# Refining a nanobody against limonene-1,2-epoxide hydrolase

The target was limonene-1,2-epoxide hydrolase, a bacterial enzyme that opens epoxides with water. The site was a largely hydrophobic surface of helices and loops, with polar residues around it. All structures and binding effects described here were computed, and none was measured.

Target sequence: MSNSDVITAFCEAWAERDLDKIMDFFTDDAVYHNIPVDPASVGKEEIRAVIESFTAAPQSIEFKVHHQAESSDGVVMNERTDVFRIGDGAIQLRVMGTFELTDGKISAWRDYFDMQQYMNQLPQQGQSS

Starting nanobody: QVQLQESGGGLEQPGGSLRLSCATSGVISNIFQMGWYRQAPGKQRELVATFFNARLTVYADFVEGRFTISRDNAKNTVYLQMNGLRPEDTAVYYCHALLRVSEDADAEFYWGQGTQVTVSS

Modelled complex:
């Protein structure tokens, strides 16, 4: 299974919103960083805490991968739109992701995105309530 | 019936301080996000500060270290300490939350009615 195939499966696993399945993709000492927001999460305990809040609240999650490439040294990069459906609305976040793998598991994950793009959608989700 | 109620707004002088509170009422199973937005006349509602998820706290750039968000999880209450107030901070300040009322319910966004903050020019 190529590193690219692992990341494809990882992105697809988010649609099930199964935290244990998502966490099985990481090494024990993995580093997860949403680049606009410090600090990074180091190790499965910290990573699990952050991912749990993403998987618990939305009714559905979809990582729509538009392009994916793998470097000669095995780093996977993708361009995607992450869609989080909450209430009667959807939050769409355009992301560039970089994934480093060790023995077929994610050892580093960095997501590059515009935090303002996300924040600007929240007032609009307040809708007619 | 979940409701968010802001308090602590008022009139202040430049350089002054205010502390906003947001109390929740009703039955709540989980709170996923809770914090503050503001809306000045003729402007879009914009983030001030929020507990974004279990681990991350986010402040808008304009806060510039002047405001501090805090919470009392036992009371499901969030606070905004506003120091170094400027006339451009004049706005209605809204509490917001992403929460669900039971484990079987979908998470939804909730907004308070707002509290006016006015900083004299």
């Amino acid at each position: 299974m190529s590193n690219s195939d692992v990341i494809t499966a990882f992105c697809e696993a988010w649609a099930e919103r199964d935290l244990d399945k998502i966490m099985d993709f990481f090494t024990d000492d993995a580093v997860y960083h949403n680049i606009p927001v410090d600090p990074a999460s180091v190790g499965k305990e910290e990573i699990r805490a952050v991912i749990e809040s993403f998987t618990a609240a939305p009714q559905s999650i979809e990582f729509k991968v538009h392009h994916q490439a793998e470097s000669s040294d095995g780093v996977v990069m993708n361009e995607r739109t992450d869609v989080f459906r909450i209430g009667d609305g959807a939050i769409q976040l355009r992301v560039m992701g970089t994934f480093e793998l060790t023995d077929g598991k994610i050892s580093a994950w960095r997501d590059y995105f515009d935090m303002q793009q996300y924040m600007n959608q929240l007032p609009q989700q307040g809708q007619s309530s | 019936q979940v409701q968010l109620q802001e308090s602590g707004g008022g009139l202040e002088q430049p350089g002054g301080s205010l502390r906003l509170s947001c109390a929740t009422s009703g039955v709540i199973s989980n709170i996923f996000q809770m914090g503050w937005y503001r809306q000045a006349p003729g402007k879009q509602r914009e983030l001030v500060a929020t507990f974004f998820n279990a681990r991350l706290t986010v402040y808008a750039d304009f806060v510039e270290g002047r405001f501090t968000i805090s919470r009392d999880n036992a009371k499901n209450t969030v606070y905004l300490q506003m120091n170094g107030l400027r006339p451009e901070d004049t706005a209605v300040y809204y509490c917001h939350a992403l929460l669900r009322v039971s484990e079987d319910a979908d998470a939804e966004f909730y907004w308070g009615q707002g509290t006016q903050v006015t900083v004299s020019s």

Residues are numbered sequentially along each chain, without an antibody numbering scheme. Each variant was built on and compared with the baseline, the best design up to that point.

## The binding loops and the target's central face

The first variant was Phe32→Leu + Phe52→Pro + Leu56→Phe. In CDR1, Phe32 had rested on the target's Ala56 and Ala57. In CDR2, Phe52 had lain against target Phe54, Tyr118 and Met119, and Leu56 against Val37. The variant was predicted to bind worse. In a different pose, Leu32 met target Glu52, Phe56 met Pro39 and Glu46, and Pro52 only grazed Ser53. Losing the aromatic ring at 52 was a plausible cause, though not an isolated one.

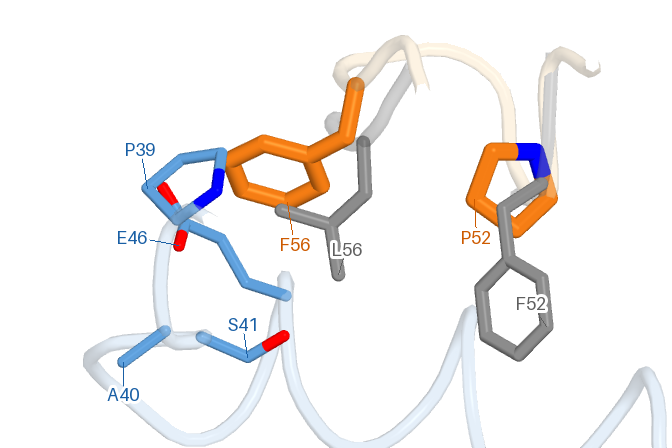
Leu56→Phe and Phe52→Pro near target Pro39, Ala40, Ser41 and Glu46, with the old binder laid onto the new pose, old side chains gray, new ones orange and target residues blue. Throughout, dashed lines are the polar contacts of just the one model drawn; the description keeps to bonds found in a majority of the models.

Leu98→Met altered a CDR3 residue that packed against the target's Ile86. It was predicted to be harmless, without being helpful. Methionine kept that contact and reached target Ala57, apparently an even trade between hydrophobic side chains.

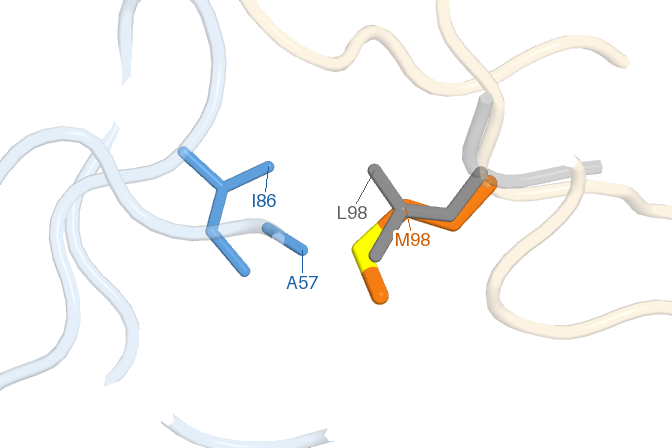
Leu98→Met beside target Ala57 and Ile86.

Ala54→Val + Leu98→Val paired the same position with a CDR2 residue that had no stable target contact. Predicted binding was essentially unchanged. Val54 also made no lasting contact, and the shorter Val98 only brushed target Ala57 and Ile86, suggesting that close packing there was dispensable.

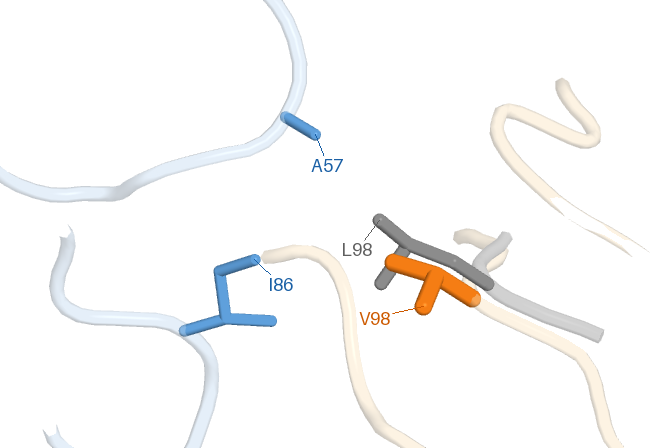
Leu98→Val beside target Ala57 and Ile86.

Asn53→Arg replaced a CDR2 residue hydrogen-bonded to the target's Ser53. This was predicted to be tolerated, with no gain. Arginine lost the bond but still leaned on the serine, and new packing by its CDR2 neighbors may have compensated.

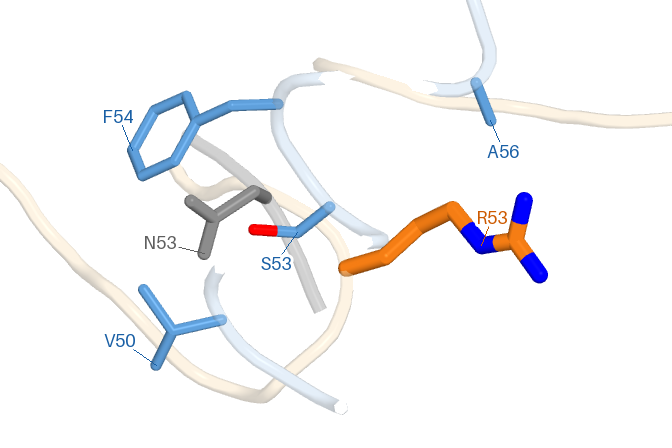
Asn53→Arg near target Val50, Ser53, Phe54 and Ala56.

In CDR1, Gln33→Tyr removed a side chain hydrogen-bonded to target Tyr118. The variant was predicted to bind about as well as the baseline. The ring settled against target Leu122, while gains and losses elsewhere seemed to cancel.

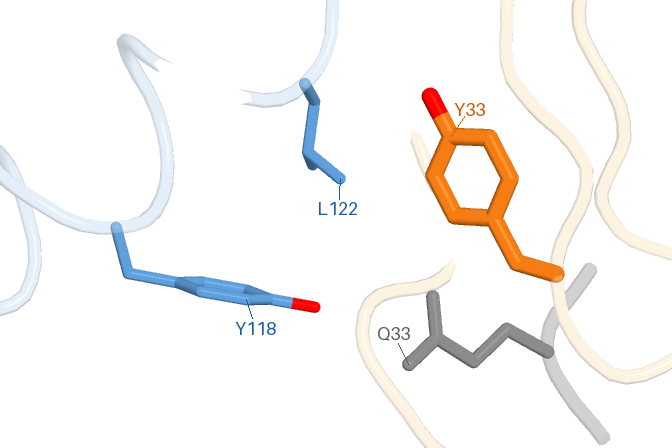
Gln33→Tyr with target Tyr118 and Leu122.

Ala54→Thr returned to the alanine that lacked a stable contact. Predicted binding stayed level. Threonine just skimmed target Ala49, consistent with a position at the rim of the interface. The starting design remained the baseline.

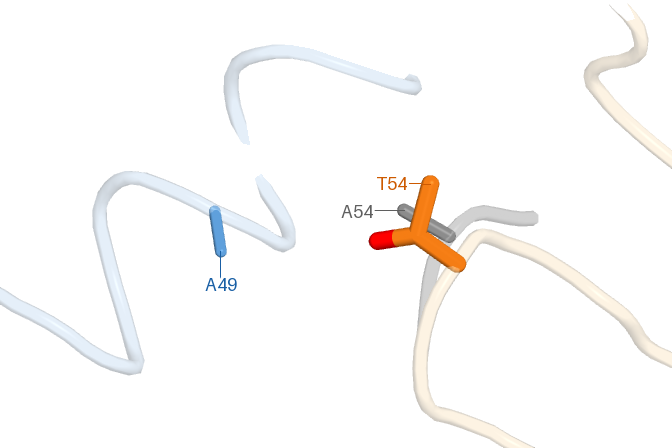
Ala54→Thr near target Ala49.

## CDR3 and the surface around target Leu122

Next came Phe32→Leu + Leu56→Glu + Phe109→Tyr. Phe32 had touched target Ala56 and Ala57, Leu56 had touched Val37, and Phe109 of CDR3 had packed against Ile86, Leu122 and Gln125. This variant was predicted to bind more tightly and became the baseline.

The pose shifted. Leu32 made only light contact, Glu56 hydrogen-bonded to target Asn34 while packing on Val37 and Val50, and Tyr109 lay against Leu122 and Pro123. The binder's Arg100 gained a salt bridge to target Glu52, and its Arg45 moved from Pro123 to Gln124. The new seating may have explained the gain, but no single replacement could be credited.

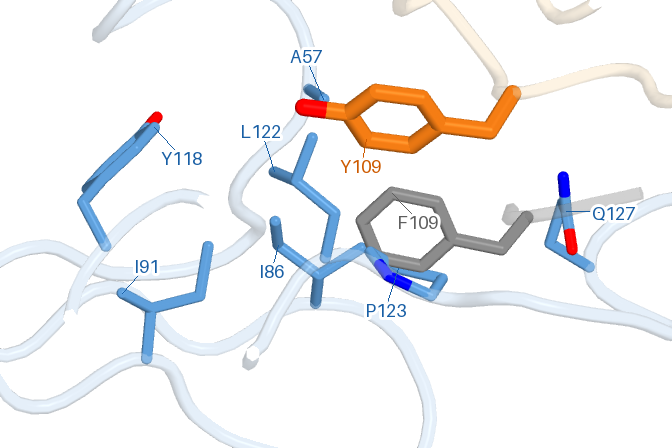
Phe109→Tyr among target residues including Ile86, Tyr118, Leu122 and Pro123.

Asp106→Phe + Tyr109→Arg + Tyr110→Trp was confined to CDR3. Asp106 had grazed target Arg17 and Ala56, Tyr109 had covered Leu122 and Pro123, and Tyr110 had no regular partner. Predicted binding was much weaker. In a shifted pose, Phe106 met target Gln59 and Gly87, Arg109 hydrogen-bonded to the Met119 backbone, and Trp110 found no partner. The binder's Tyr37 lost its own bond to that backbone, and the Arg100 salt bridge disappeared. A charge may have suited the nonpolar patch poorly, although the other replacements could have contributed.

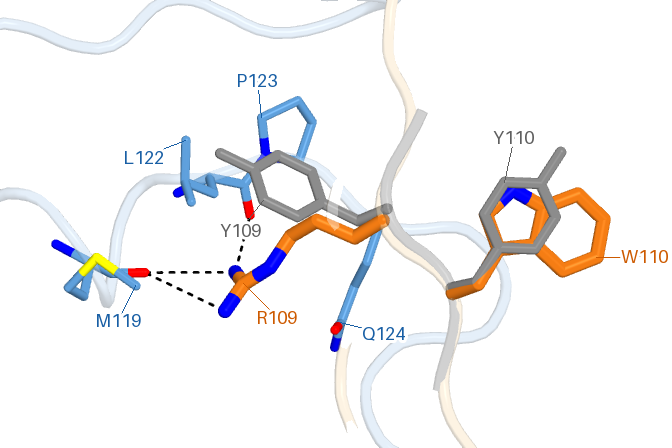
Tyr109→Arg and Tyr110→Trp near target Met119, Leu122, Pro123 and Gln124, with the old binder laid onto the new pose.

Val58→Thr + Tyr109→Glu changed that tyrosine along with a CDR2 valine that packed against target Val37 and Met115. The pair was predicted to be severely damaging. The pose moved, Thr58 kept only faint contacts, Glu109 held target Pro123 but not Leu122, and the same Tyr37 and Arg100 bonds were lost. Both replacements put more polar groups against hydrophobic surface, a likely source of the penalty.

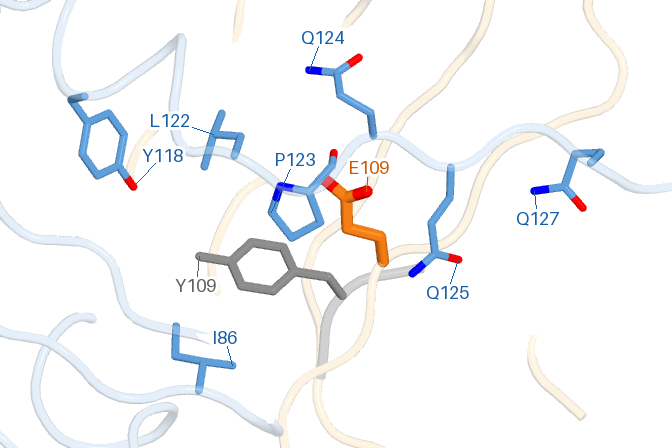
Tyr109→Glu among target residues including Leu122, Pro123 and Gln124.

Asp106→Asn removed the charge from the residue lightly touching target Arg17 and Ala56. It was predicted to be harmless but was not kept. Asparagine brushed only Ala56, so the charge probably mattered little in this baseline.

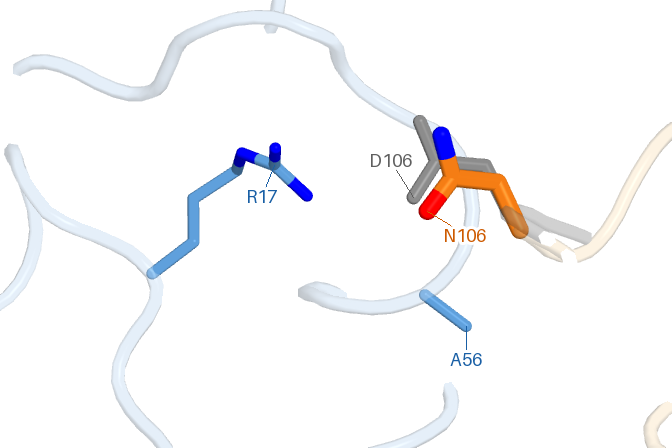
Asp106→Asn near target Arg17 and Ala56.

## Position 33 in CDR1

Gln33→Thr shortened a side chain that by then only skimmed target Ser53 and Leu122. The variant was predicted to bind more weakly. Threonine made no stable contact, and the binder lost the Arg100 salt bridge, the Arg45 packing and a backbone hydrogen bond between its Ala107 and target Ala56. Glutamine may have supported the neighboring loops indirectly, since its own contacts explained little.

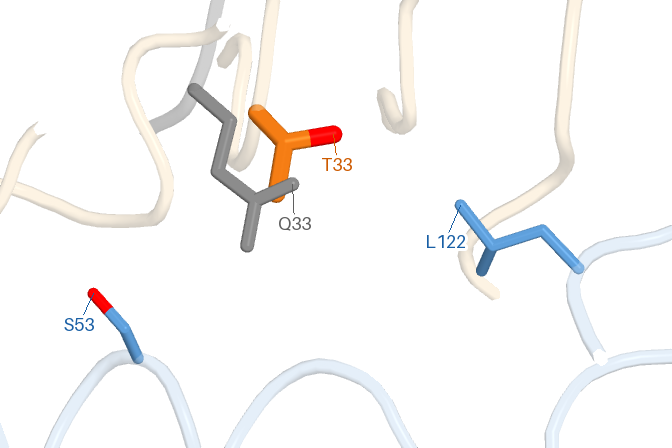
Gln33→Thr near target Ser53 and Leu122.

Gln33→Tyr + Glu108→His combined that position with a CDR3 residue that did not engage the target. It was predicted to be harmful. Neither new side chain held a contact, the pose shifted, and the binder's Tyr37 and Phe52 lost interactions with target Met119. Tyrosine had been tolerated in the starting design, so either the altered context or the histidine could have been responsible.

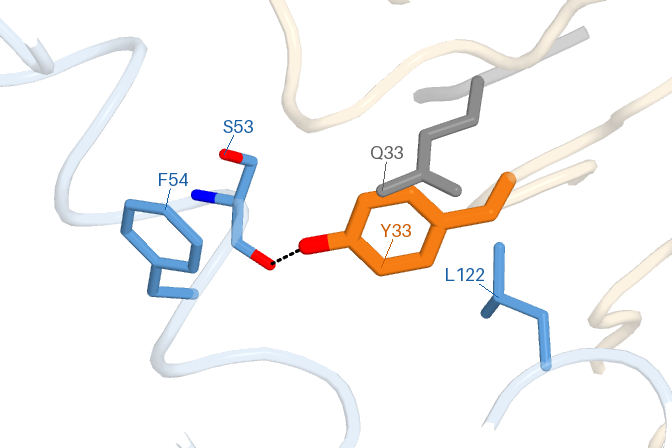
Gln33→Tyr near target Ser53, Phe54 and Leu122.

Gln33→Phe + Asp106→Leu made two polar residues hydrophobic, the first near target Ser53 and Leu122, the second near Arg17 and Ala56. This variant was predicted to bind far worse. Phe33 scarcely reached target Tyr118, and Leu106 packed on Gln59. The Arg100, Arg45 and Ala107 interactions lost with Thr33 vanished again, which probably outweighed the added packing. The baseline stayed as it was.

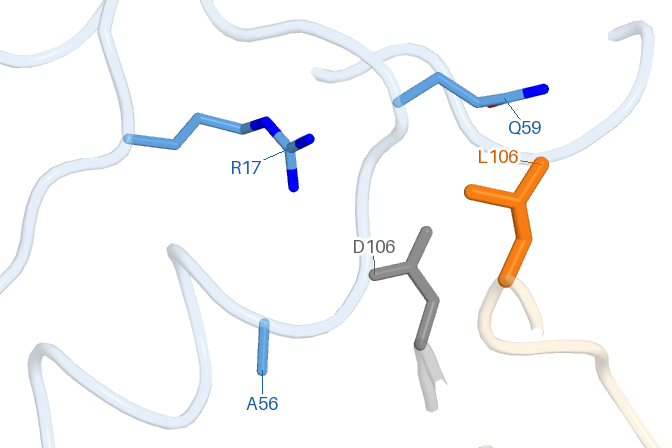
Asp106→Leu near target Arg17, Ala56 and Gln59.

## Target Val37 and the neighboring helix

Glu56→Met replaced the CDR2 glutamate that hydrogen-bonded to target Asn34 and lay against Val37 and Val50. It was predicted to be advantageous and was carried forward. Methionine gave up the hydrogen bond but kept both valines. Burying a carboxylate costs favorable interactions with water, so an uncharged chain of similar reach probably suited this patch better.

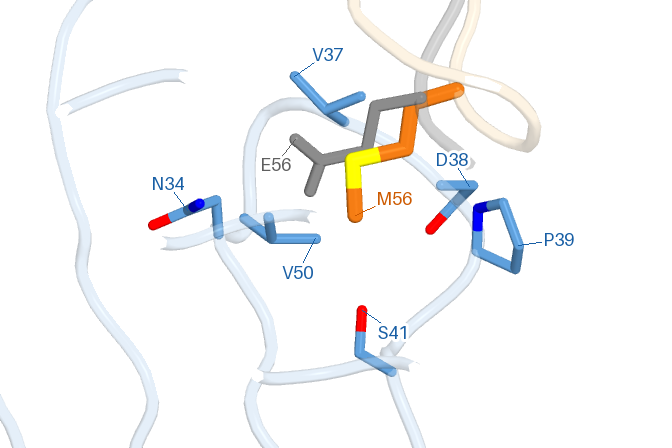
Glu56→Met among target residues including Asn34, Val37 and Val50.

Asn30→Arg + Leu98→Met changed a CDR1 residue with no stable contact and a CDR3 residue that only brushed target Ser53 and Ala57. Predicted binding was stronger, and both replacements were kept. Arg30 formed a salt bridge with target Glu52, while Met98 packed against Ser53 and Ala57. The salt bridge was an attractive explanation, since methionine alone had been neutral, but that test had used a different baseline.

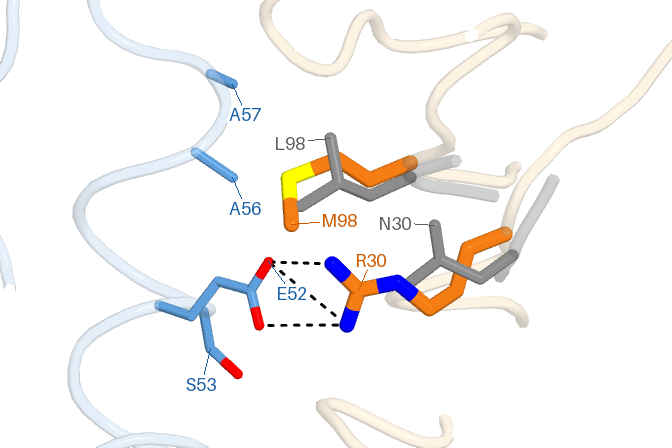
Leu98→Met and Asn30→Arg with target Glu52, Ser53, Ala56 and Ala57.

## The interface as a whole

The best design carried Asn30→Arg + Phe32→Leu + Leu56→Met + Leu98→Met + Phe109→Tyr. It was predicted to bind far better than the starting nanobody, with a confidently modelled interface.

Final nanobody: QVQLQESGGGLEQPGGSLRLSCATSGVISRILQMGWYRQAPGKQRELVATFFNARMTVYADFVEGRFTISRDNAKNTVYLQMNGLRPEDTAVYYCHAMLRVSEDADAEYYWGQGTQVTVSS

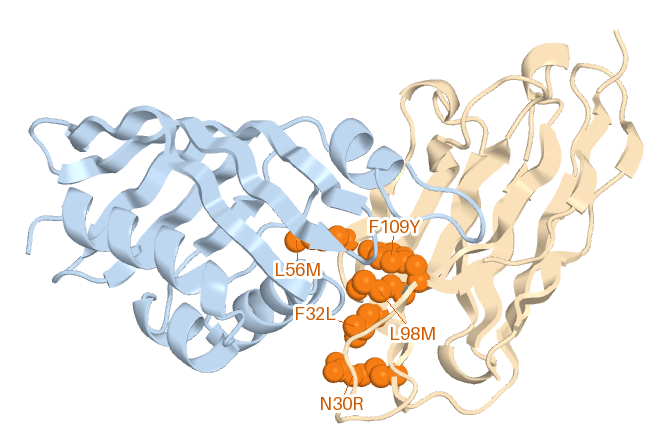
The final complex, with the target pale blue, the binder pale orange and side chains that differ from the start as orange spheres.

The predictions favored a hydrophobic center. The binder's Phe52 covered target Phe54, Met115, Tyr118 and Met119, and its Tyr109 covered Ala57, Ile86, Leu122 and Pro123, suggesting aromatic rings at both positions. Nonpolar Met56 and Val58 suited the Val37 patch, and Met98 suited the surface at Ser53 and Ala57. Framework residues Tyr37, Arg45, Leu47 and Trp111, never varied, held the target's Met119–Gln124 stretch.

Around that center, the models favored complementary charges: binder Arg30 and Arg100 at target Glu52, Arg55 at Glu46 and, less critically, Asp106 at Arg17. They also favored keeping Gln33 once the pose had shifted, while the replacements tried at 53 and 54 made little difference.

The predictions argued against threonine at 33 and preferred methionine to glutamate at 56. On the weaker evidence of combined replacements, they also disfavored proline at 52, a polar residue at 58, a large hydrophobic residue at 106 and either charge at 109.